# Side-chain swaps in an antibody against a glutathione S-transferase N-terminal domain-containing protein

The starting design is an antibody Fv that rests its heavy-chain loops against a strand and turn of the target, a glutathione S-transferase N-terminal domain-containing protein. The third heavy loop reaches onto a neighbouring helix, and the light chain covers that helix's end.

Target sequence: MSDPAITLYRLQACPFCERVVRKLDAYDLDYRSRFVEPLHSKRNVVKRVSGKRTVPAIVDENTGVTMTESANIVQYLDATYGEGS

Starting design: VH: EVKLQQSGAELARPGTSVKLSCKASGYTFDFDTIQWIKQRPGQGLEWIGAVSANLGKARFSQKFKGKATLTADKSSSTAYMQLSSLSSEDSAVYFCARLDIFVQGGILLSKLYWGQGTSVTVSA VL: DIVMTQSQKFMSTSIGDRVSITCKASQNVGGHLAWYQQKPGQSPKLLIYSDNKRHTGVPDRFIGSESGTDFTLTISNMQSEDLADYFCQQWYRPRLAFGAGTKLELK

This is the structural model for those sequences.
């Protein structure tokens, strides 16, 4: 099966990450979770991808967009994949 | 600084193919998606499609399915478009572009960053 | 796919006039329309994004507005350097759509 176009960098049991997960699920989007190191200083992969060691972070290869901060990501997903009115 | 450098002008005969390139610099290309846009002389802009650099997946507008093939090479930070079975209708300037979507001041914003364009002329 | 319609292919105008260029989207997707200016031999340049936000360096005389699926680019006090082609552009479900363009000409 082809790889999902969306990758979510996250931690287990992170409320901000769960907000993004709920949006991805609500829009029926295929995505991959990549769990980051619990220790902030060791989160080199998400730092290289997004410029920050914070989670959640999303990479959406449908658009080429990389975005951090759960509120921003939710706004982006709503705008990109939500229903028009 | 984001920069998209496109390959030079092409002169081609009908029925042949041409492959155009778009080299990206000033950002991390690996997870980017490159858009391709056609503009015939004196005409408007037409979206051809887009290709994901990492996945190699392409999406096309209905009009260009079967005409264009989109690929990317992460190692050279270059996206490619091949146009097949060329006819006079394919004579145009072709742009590559990058769509940037971001949030500023709580507002979702978008911008296209354009390459300089590549002219393709199809004649006998 | 969203179809963007610019019904006027050419518009004749004079320096100092107020000019309005229209663009109609086939469906309302909200908040993601841009306007581009293009001069011969150049790539398009961004004027307005997110329906009504001016890009850096764009003069105040360029005003974007919207009502439902109808979008308008208004140029107040038209200047000679504003003679160009103008395109609307929208994106949705990561597809791009462009209007066919409106060319501003002197009377």
């Amino acid at each position: 099966m082809s790889d999902p176009a969306i990758t979510l960098y996250r931690l287990q049991a992170c409320p901000f990450c769960e907000r993004v997960v709920r949006k991805l699920d609500a829009y029926d989007l295929d995505y991959r979770s990549r769990f980051v190191e619990p220790l902030h200083s060791k989160r080199n992969v998400v730092k290289r991808v997004s410029g920050k060691r914070t989670v959640p972070a999303i990479v959406d290869e449908n658009t080429g967009v990389t975005m951090t901060e759960s509120a921003n990501i939710v706004q982006y997903l709503d705008a990109t994949y939500g229903e028009g009115s | 600084e984001v920069k998209l450098q496109q390959s030079g002008a092409e002169l081609a005969r009908p029925g042949t193919s041409v492959k155009l390139s778009c080299k990206a610099s000033g950002y991390t290309f690996d997870f980017d998606t490159i858009q391709w846009i056609k503009q015939r002389p004196g005409q408007g802009l037409e979206w051809i499609g887009a290709v994901s650099a990492n996945l190699g997946k392409a999406r096309f507008s209905q009009k260009f399915k079967g005409k264009a093939t989109l690929t990317a090479d992460k190692s050279s930070s270059t996206a490619y478009m091949q146009l097949s079975s060329l006819s006079s209708e394919d004579s145009a300037v072709y742009f590559c572009a990058r769509l940037d979507i971001f949030v500023q001041g709580g507002i979702l914003l978008s911008k296209l960053y354009w390459g300089q364009g590549t002219s393709v002329t199809v004649s006998a | 796919d969203i179809v963007m319609t610019q019904s006027q292919k050419f518009m004749s105008t004079s320096i100092g006039d107020r000019v309005s260029i229209t663009c109609k989207a086939s469906q309302n997707v909200g908040g993601h329309l841009a306007w581009y200016q293009q001069k011969p031999g150049q790539s398009p340049k961004l004027l307005i994004y997110s329906d009504n936000k001016r890009h850096t360096g764009v003069p105040d005389r360029f005003i974007g507005s919207e009502s439902g699926t109808d979008f308008t680019l208004t140029i107040s006090n038209m200047q000679s350097e504003d003679l160009a082609d103008y395109f609307c552009q929208q994106w949705y479900r990561p597809r791009l759509a462009f209007g066919a363009g409106t060319k501003l000409e002197l009377k």

Numbering runs sequentially along each chain and follows no antibody scheme. All structures and effects here are computed predictions about the interface, not measurements. Each mutant is built on and compared with the reference, the best design so far.

## Heavy D30->V, F31->I, V103->N and light P94->T

Heavy D30 grazes target E61, heavy F31 lies against target V59 and E61, and heavy V103 meets target M67 and N72. Light P94 rests on target N62 and T63. Do these swaps damage the interface?

Prediction: Yes, binding likely suffers badly. The mutant cannot be placed reliably on the target. Losing an aromatic ring and putting a polar amide beside methionine are plausible costs, but neither is tested alone.

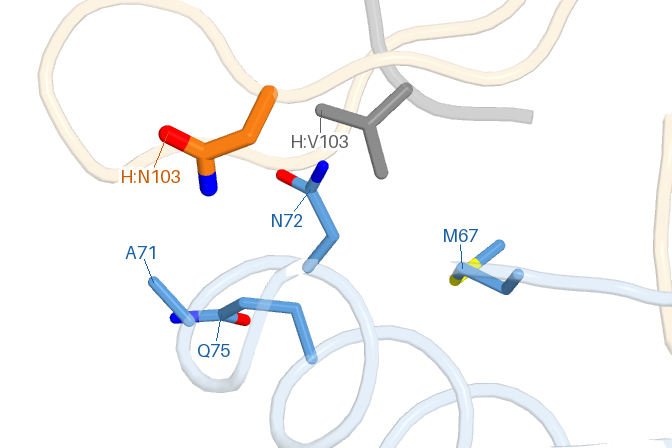
Heavy V103->N near target M67, N72 and Q75, with the old side chain gray, the new one orange and target residues blue. Here and below, any dashes link polar atoms that lie close in one sampled model; some don't hold up in repeat predictions, and the text doesn't count them.

## Heavy T33->V

Heavy T33 hydrogen-bonds to the backbone of target E61 and G64 and touches target N62 and T63. Does the antibody bind better with valine here?

Prediction: Yes, better. Valine gives up the hydrogen bonds and nestles against target T63 and G64. It keeps threonine's branched shape, which suggests that a nonpolar fit against this turn is worth more than the hydroxyl. This mutant becomes the reference.

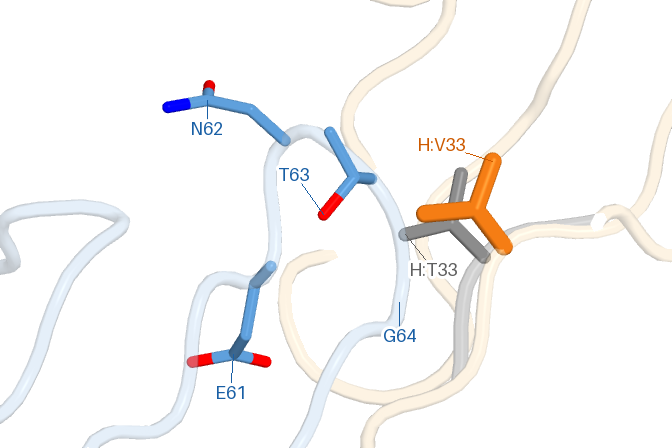
Heavy T33->V beside target E61, N62, T63 and G64.

## Light Y92->A

Light Y92 hydrogen-bonds to the backbone of target G82, just past the helix. Does alanine help or hurt?

Prediction: It hurts. Alanine makes no lasting contact, probably because it is too short to reach the target. Tyrosine stays.

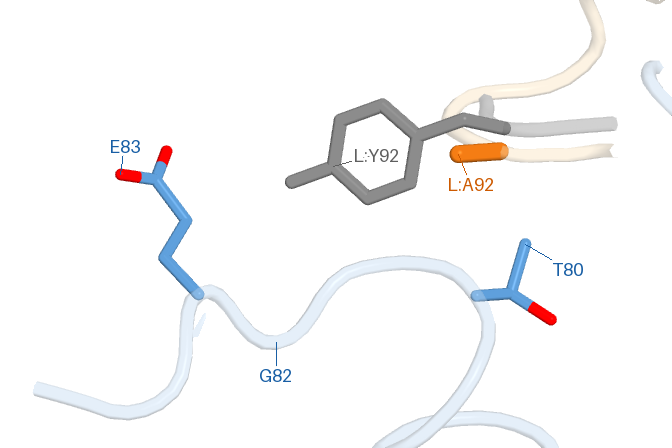
Light Y92->A near target T80, G82 and E83.

## Heavy D32->G, L55->Y, I101->V and L108->K

On the heavy chain, D32 brushes target G64, L55 leans on target A5 and E61, I101 sits against target V65 and Y76, and L108 covers target Q75 and Y76. Is this combination harmful?

Prediction: Yes, binding likely suffers greatly, and no dependable pose emerges. Nonpolar contacts are enlarged, trimmed or given a charge all at once, so the cause cannot be singled out.

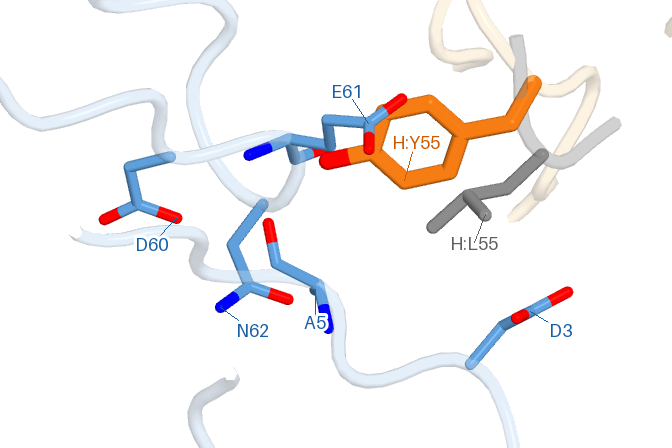
Heavy L55->Y, laid onto the reference's pose, near target D3, A5 and E61.

## Heavy D32->L, R59->S and light Y92->L, R93->N

Heavy D32 skims target G64. Heavy R59, light Y92 and light R93 hydrogen-bond to the backbone of target N62, G82 and Y81 respectively, and light R93 also pairs with target E83. Do the swaps improve binding?

Prediction: No, it is worse. Heavy L32 still only skims, and heavy S59 loses touch. Light L92 meets target E83 and light N93 meets target T63 and T80, while light P94 loses its contacts. The new packing apparently does not repay the lost polar bonds.

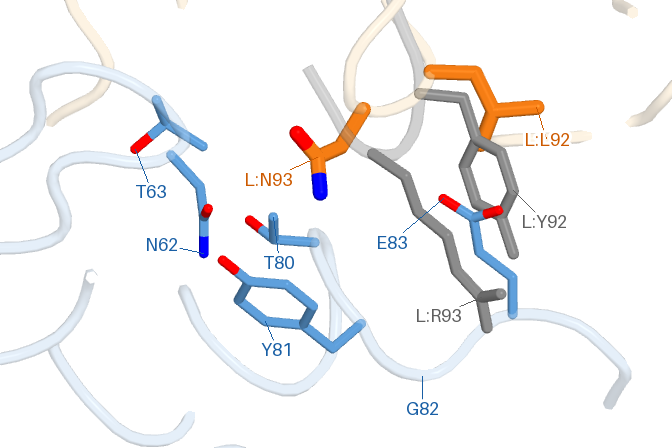
Light R93->N and Y92->L near target T63, T80, Y81, G82 and E83.

## Heavy L55->T, K57->R and light G31->Y

Heavy L55 contacts target A5 and E61, while heavy K57 and light G31 have no stable partner in the reference. Does this set help or hurt?

Prediction: It hurts a great deal. Heavy R57 hydrogen-bonds to target N62 and light Y31 reaches target A79, but heavy T55 hardly meets target E61. Heavy F31 also leaves that glutamate, and light R93 loses its salt bridge. Shortening the leucine may be the main cost.

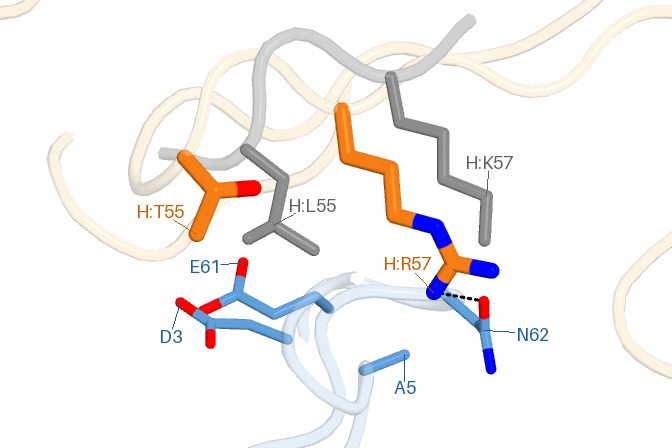
Heavy L55->T and K57->R near target D3, A5, E61 and N62.

## Light H32->L

Light H32 lies against target A79 on the helix. Does leucine damage the interface?

Prediction: Yes, binding likely suffers. Leucine only grazes target A79. Light W91 gains contact with target T63, but the backbone of heavy G106 loses its hydrogen bond to target Q75. The flat histidine ring may seat the helix better than a branched side chain.

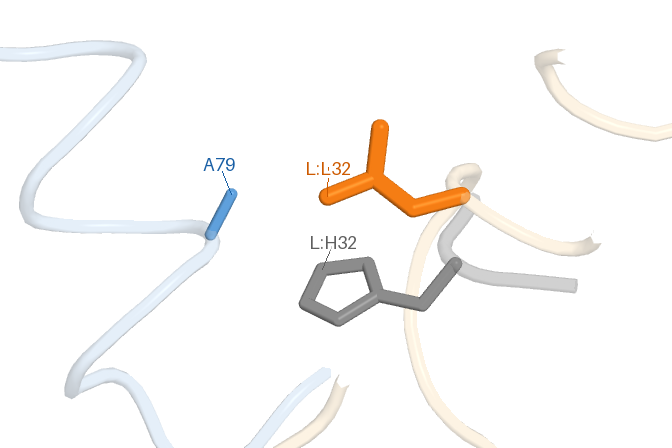
Light H32->L beside target A79.

## Heavy D32->N

Heavy D32 makes only glancing contact with target G64. Is binding better with its uncharged counterpart?

Prediction: No, about the same. Asparagine sits just as loosely, so the charge seems to matter little. A distant backbone hydrogen bond appears between light N28 and target S85, with no clear benefit. The reference is unchanged.

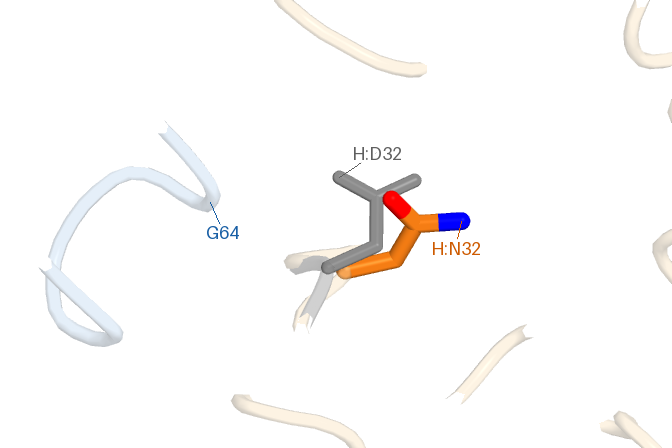
Heavy D32->N beside target G64.

## Heavy I107->K

Heavy I107 just reaches target Q75. Does lysine help or hurt?

Prediction: It hurts. Lysine touches the same glutamine just as lightly, so the contacts do not explain the loss. Isoleucine may help hold the loop's shape.

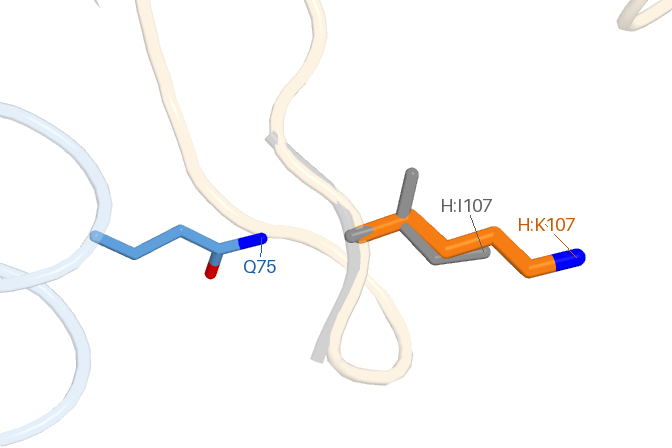
Heavy I107->K beside target Q75.

## Heavy F31->L, I101->L and light P94->R

Heavy F31 contacts target V59 and E61, heavy I101 spans target V65 and Y76, and light P94 rests on target N62 and T63. Do the replacements weaken the interface?

Prediction: Yes, binding likely suffers severely. Heavy L31 loses target V59, heavy L101 loses target Y76, and heavy L108 slips off target Q75. Light R94 reaches target T63, T80 and Y81, and hydrogen bonds form elsewhere, without compensating. The nonpolar sites seem to need a particular shape, though no swap is isolated.

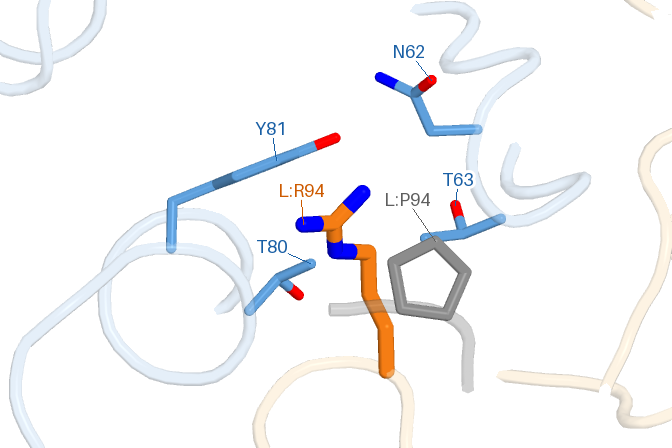
Light P94->R among target N62, T63, T80 and Y81.

## Heavy D32->Q, L55->S and light P94->G

Heavy D32 brushes target G64, heavy L55 contacts target A5 and E61, and light P94 meets target N62 and T63. Does this mutant bind better?

Prediction: No, worse. Heavy Q32 loses contact and light G94 keeps only a faint one. Heavy S55 and S52 hydrogen-bond to target E61, but contact with target A5 goes, and heavy F31 leaves the glutamate. Extra hydrogen bonds may be a poor substitute for leucine's nonpolar bulk.

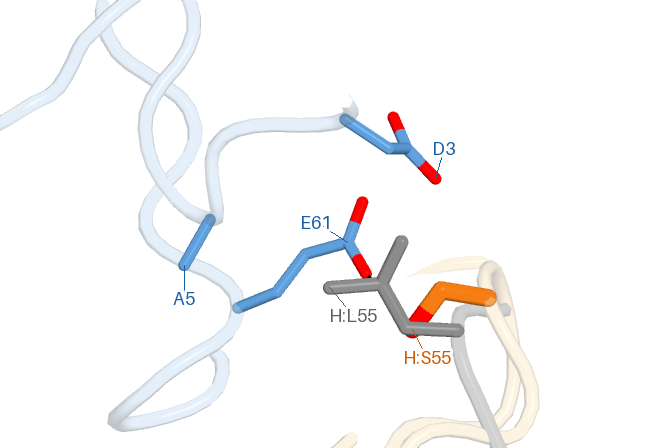
Heavy L55->S near target D3, A5 and E61.

## Heavy L55->G, R59->K and light R93->D, P94->K

Heavy L55 leans on target A5 and E61, and heavy R59 bonds to the backbone of target N62. Light R93 engages target Y81 and E83, while light P94 touches target N62 and T63. Do these swaps help or hurt?

Prediction: They hurt greatly, leaving no trustworthy pose. Glycine removes the leucine side chain, and aspartate brings a negative charge toward target E83. Either could contribute.

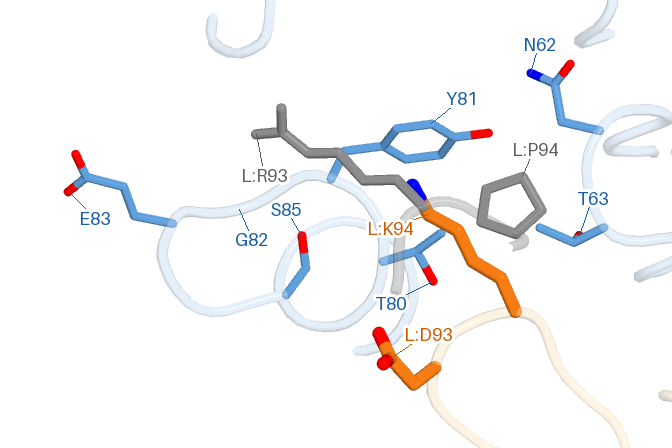
Light P94->K and R93->D near target N62, T63, Y81 and E83.

## Heavy F102->I, I107->F, L108->V and light N28->D

Heavy F102 grazes target M67, heavy I107 grazes target Q75, and heavy L108 covers target Q75 and Y76. Light N28 hydrogen-bonds to the backbone of target S85. Does the interface suffer with these swaps?

Prediction: Yes, binding likely falls sharply. Heavy I102 and F107 make no lasting contact, and light D28 only brushes target G84. Heavy V108 moves to target A79, heavy V103 takes up target Q75 and Y76, and heavy G106 loses its hydrogen bond. The third heavy loop appears to settle less favorably on the helix.

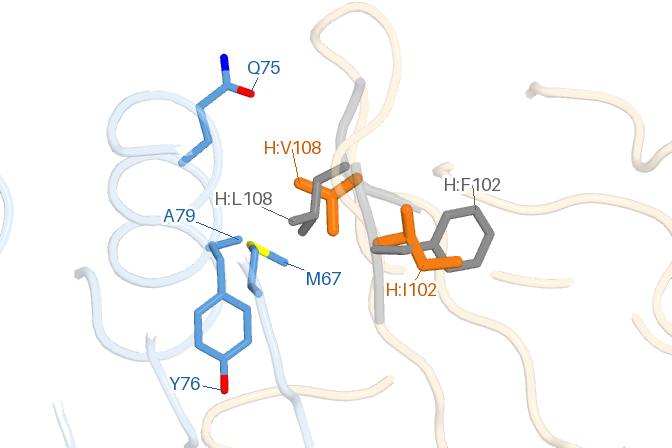
Heavy L108->V and F102->I near target M67, Q75, Y76 and A79.

## Heavy K57->R and light G30->A, G31->Y, P94->G

Heavy K57, light G30 and light G31 have no persistent target contact, while light P94 rests on target N62 and T63. Is binding better after these swaps?

Prediction: Yes, better. Heavy R57 hydrogen-bonds to the backbone of target D3. Light A30 and Y31 make no firm contact, light G94 touches only lightly, and light R93 loses its salt bridge, so the contacts explain little of the gain.

Every swap here except light G30->A also appears in an earlier, poorer mutant that replaces heavy L55. That hints at the leucine's value without proving it. This mutant becomes the reference.

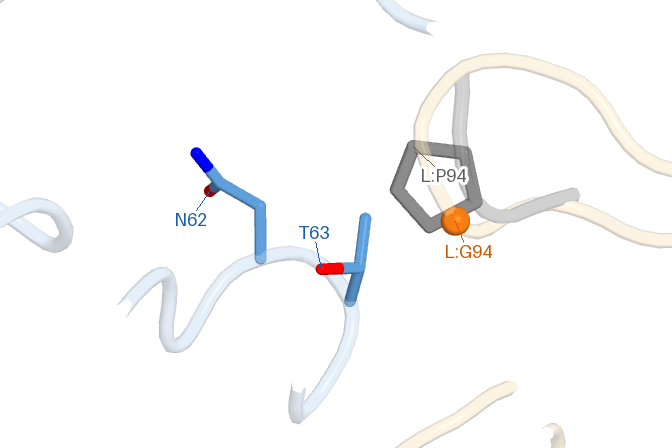
Light P94->G beside target N62 and T63.

## Heavy L108->R

Heavy L108 lies across target Q75 and Y76. Does arginine help or hurt?

Prediction: It hurts badly. The pose shifts, and arginine merely brushes target A79. Heavy V103 leaves target N72, and both heavy G106 and light Y92 lose their hydrogen bonds. A long, charged side chain probably fits poorly against this uncharged patch of helix.

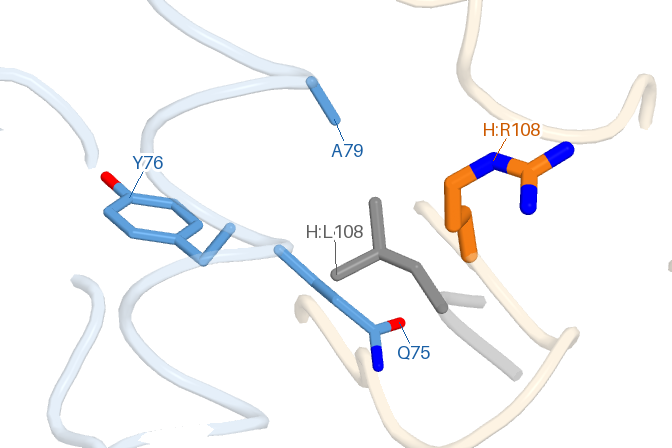
Heavy L108->R near target Q75, Y76 and A79.

## Heavy D30->E, F102->T and light W91->L

Heavy D30 has no stable contact in this reference, heavy F102 grazes target M67, and light W91 presses against target T80. Do these swaps damage the interface?

Prediction: No, they likely benefit binding. Heavy E30 forms a salt bridge with target R48, plausibly thanks to glutamate's longer reach. Heavy T102 still grazes target M67, and light L91 loses contact.

Heavy V33 and S52 engage target E61, and heavy L99 meets target T63. Meanwhile, heavy L108 leaves target Q75 and Y76, and light Y92 releases target G82. The gain belongs to the swaps as a group, and this mutant becomes the reference.

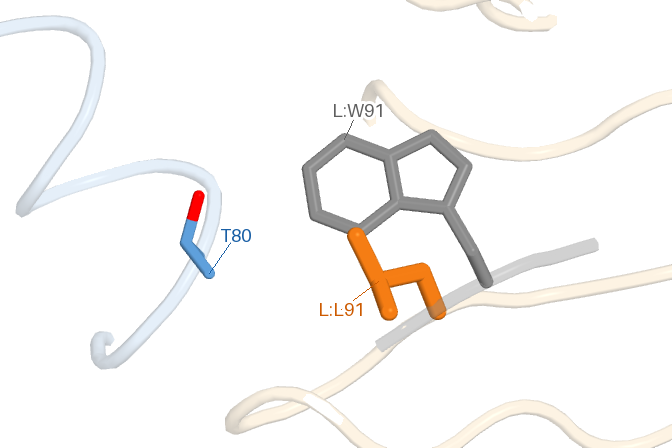
Light W91->L beside target T80.

## What the target wants from a binder

The best design overall carries heavy D30->E, T33->V, K57->R and F102->T with light G30->A, G31->Y, W91->L and P94->G. It is predicted to bind far better than the start, with a confidently modelled interface.

Final design: VH: EVKLQQSGAELARPGTSVKLSCKASGYTFEFDVIQWIKQRPGQGLEWIGAVSANLGRARFSQKFKGKATLTADKSSSTAYMQLSSLSSEDSAVYFCARLDITVQGGILLSKLYWGQGTSVTVSA VL: DIVMTQSQKFMSTSIGDRVSITCKASQNVAYHLAWYQQKPGQSPKLLIYSDNKRHTGVPDRFIGSESGTDFTLTISNMQSEDLADYFCQQLYRGRLAFGAGTKLELK

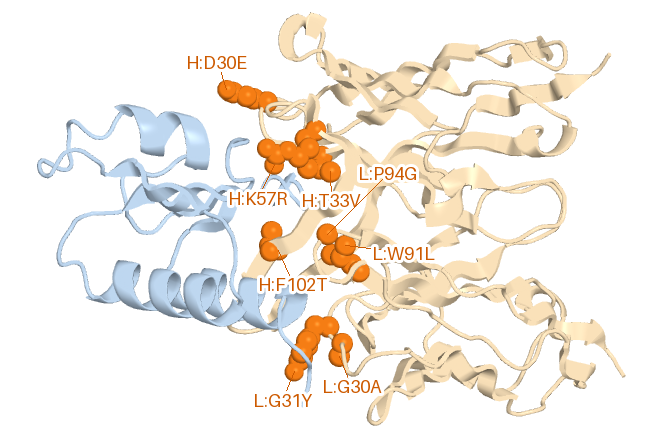
The final complex, with the target pale blue, the antibody pale orange and side chains that differ from the start as orange spheres.

Around the target's turn from E61 to G64, the predictions favor nonpolar packing flanked by polar partners. Valine at heavy 33 is the only improvement traced to a single swap. Heavy F31 covers target V49 and V59, and heavy L55 covers target A5 and E61. Heavy S52 and N54 hydrogen-bond to target E61, arginines at heavy 57 and 59 reach the backbone of target D3 and N62, and heavy E30 pairs with target R48.

Along the helix, they favor branched nonpolar side chains at heavy 101 and 103, against target V65, Y76, M67 and N72, with the heavy G106 backbone bonded to target Q75. At the helix's end, they favor rings at light 32 and 92, meeting target A79, T80 and Y81, and light R93 bonded to the nearby backbone.

The predictions argue against a positive charge at heavy 107 or 108, leucine at light 32 and alanine at light 92. Replacing heavy F31, L55 or I101 also looks risky, though that evidence comes only from combined swaps. New hydrogen bonds do not appear to make up for lost fit at those nonpolar sites.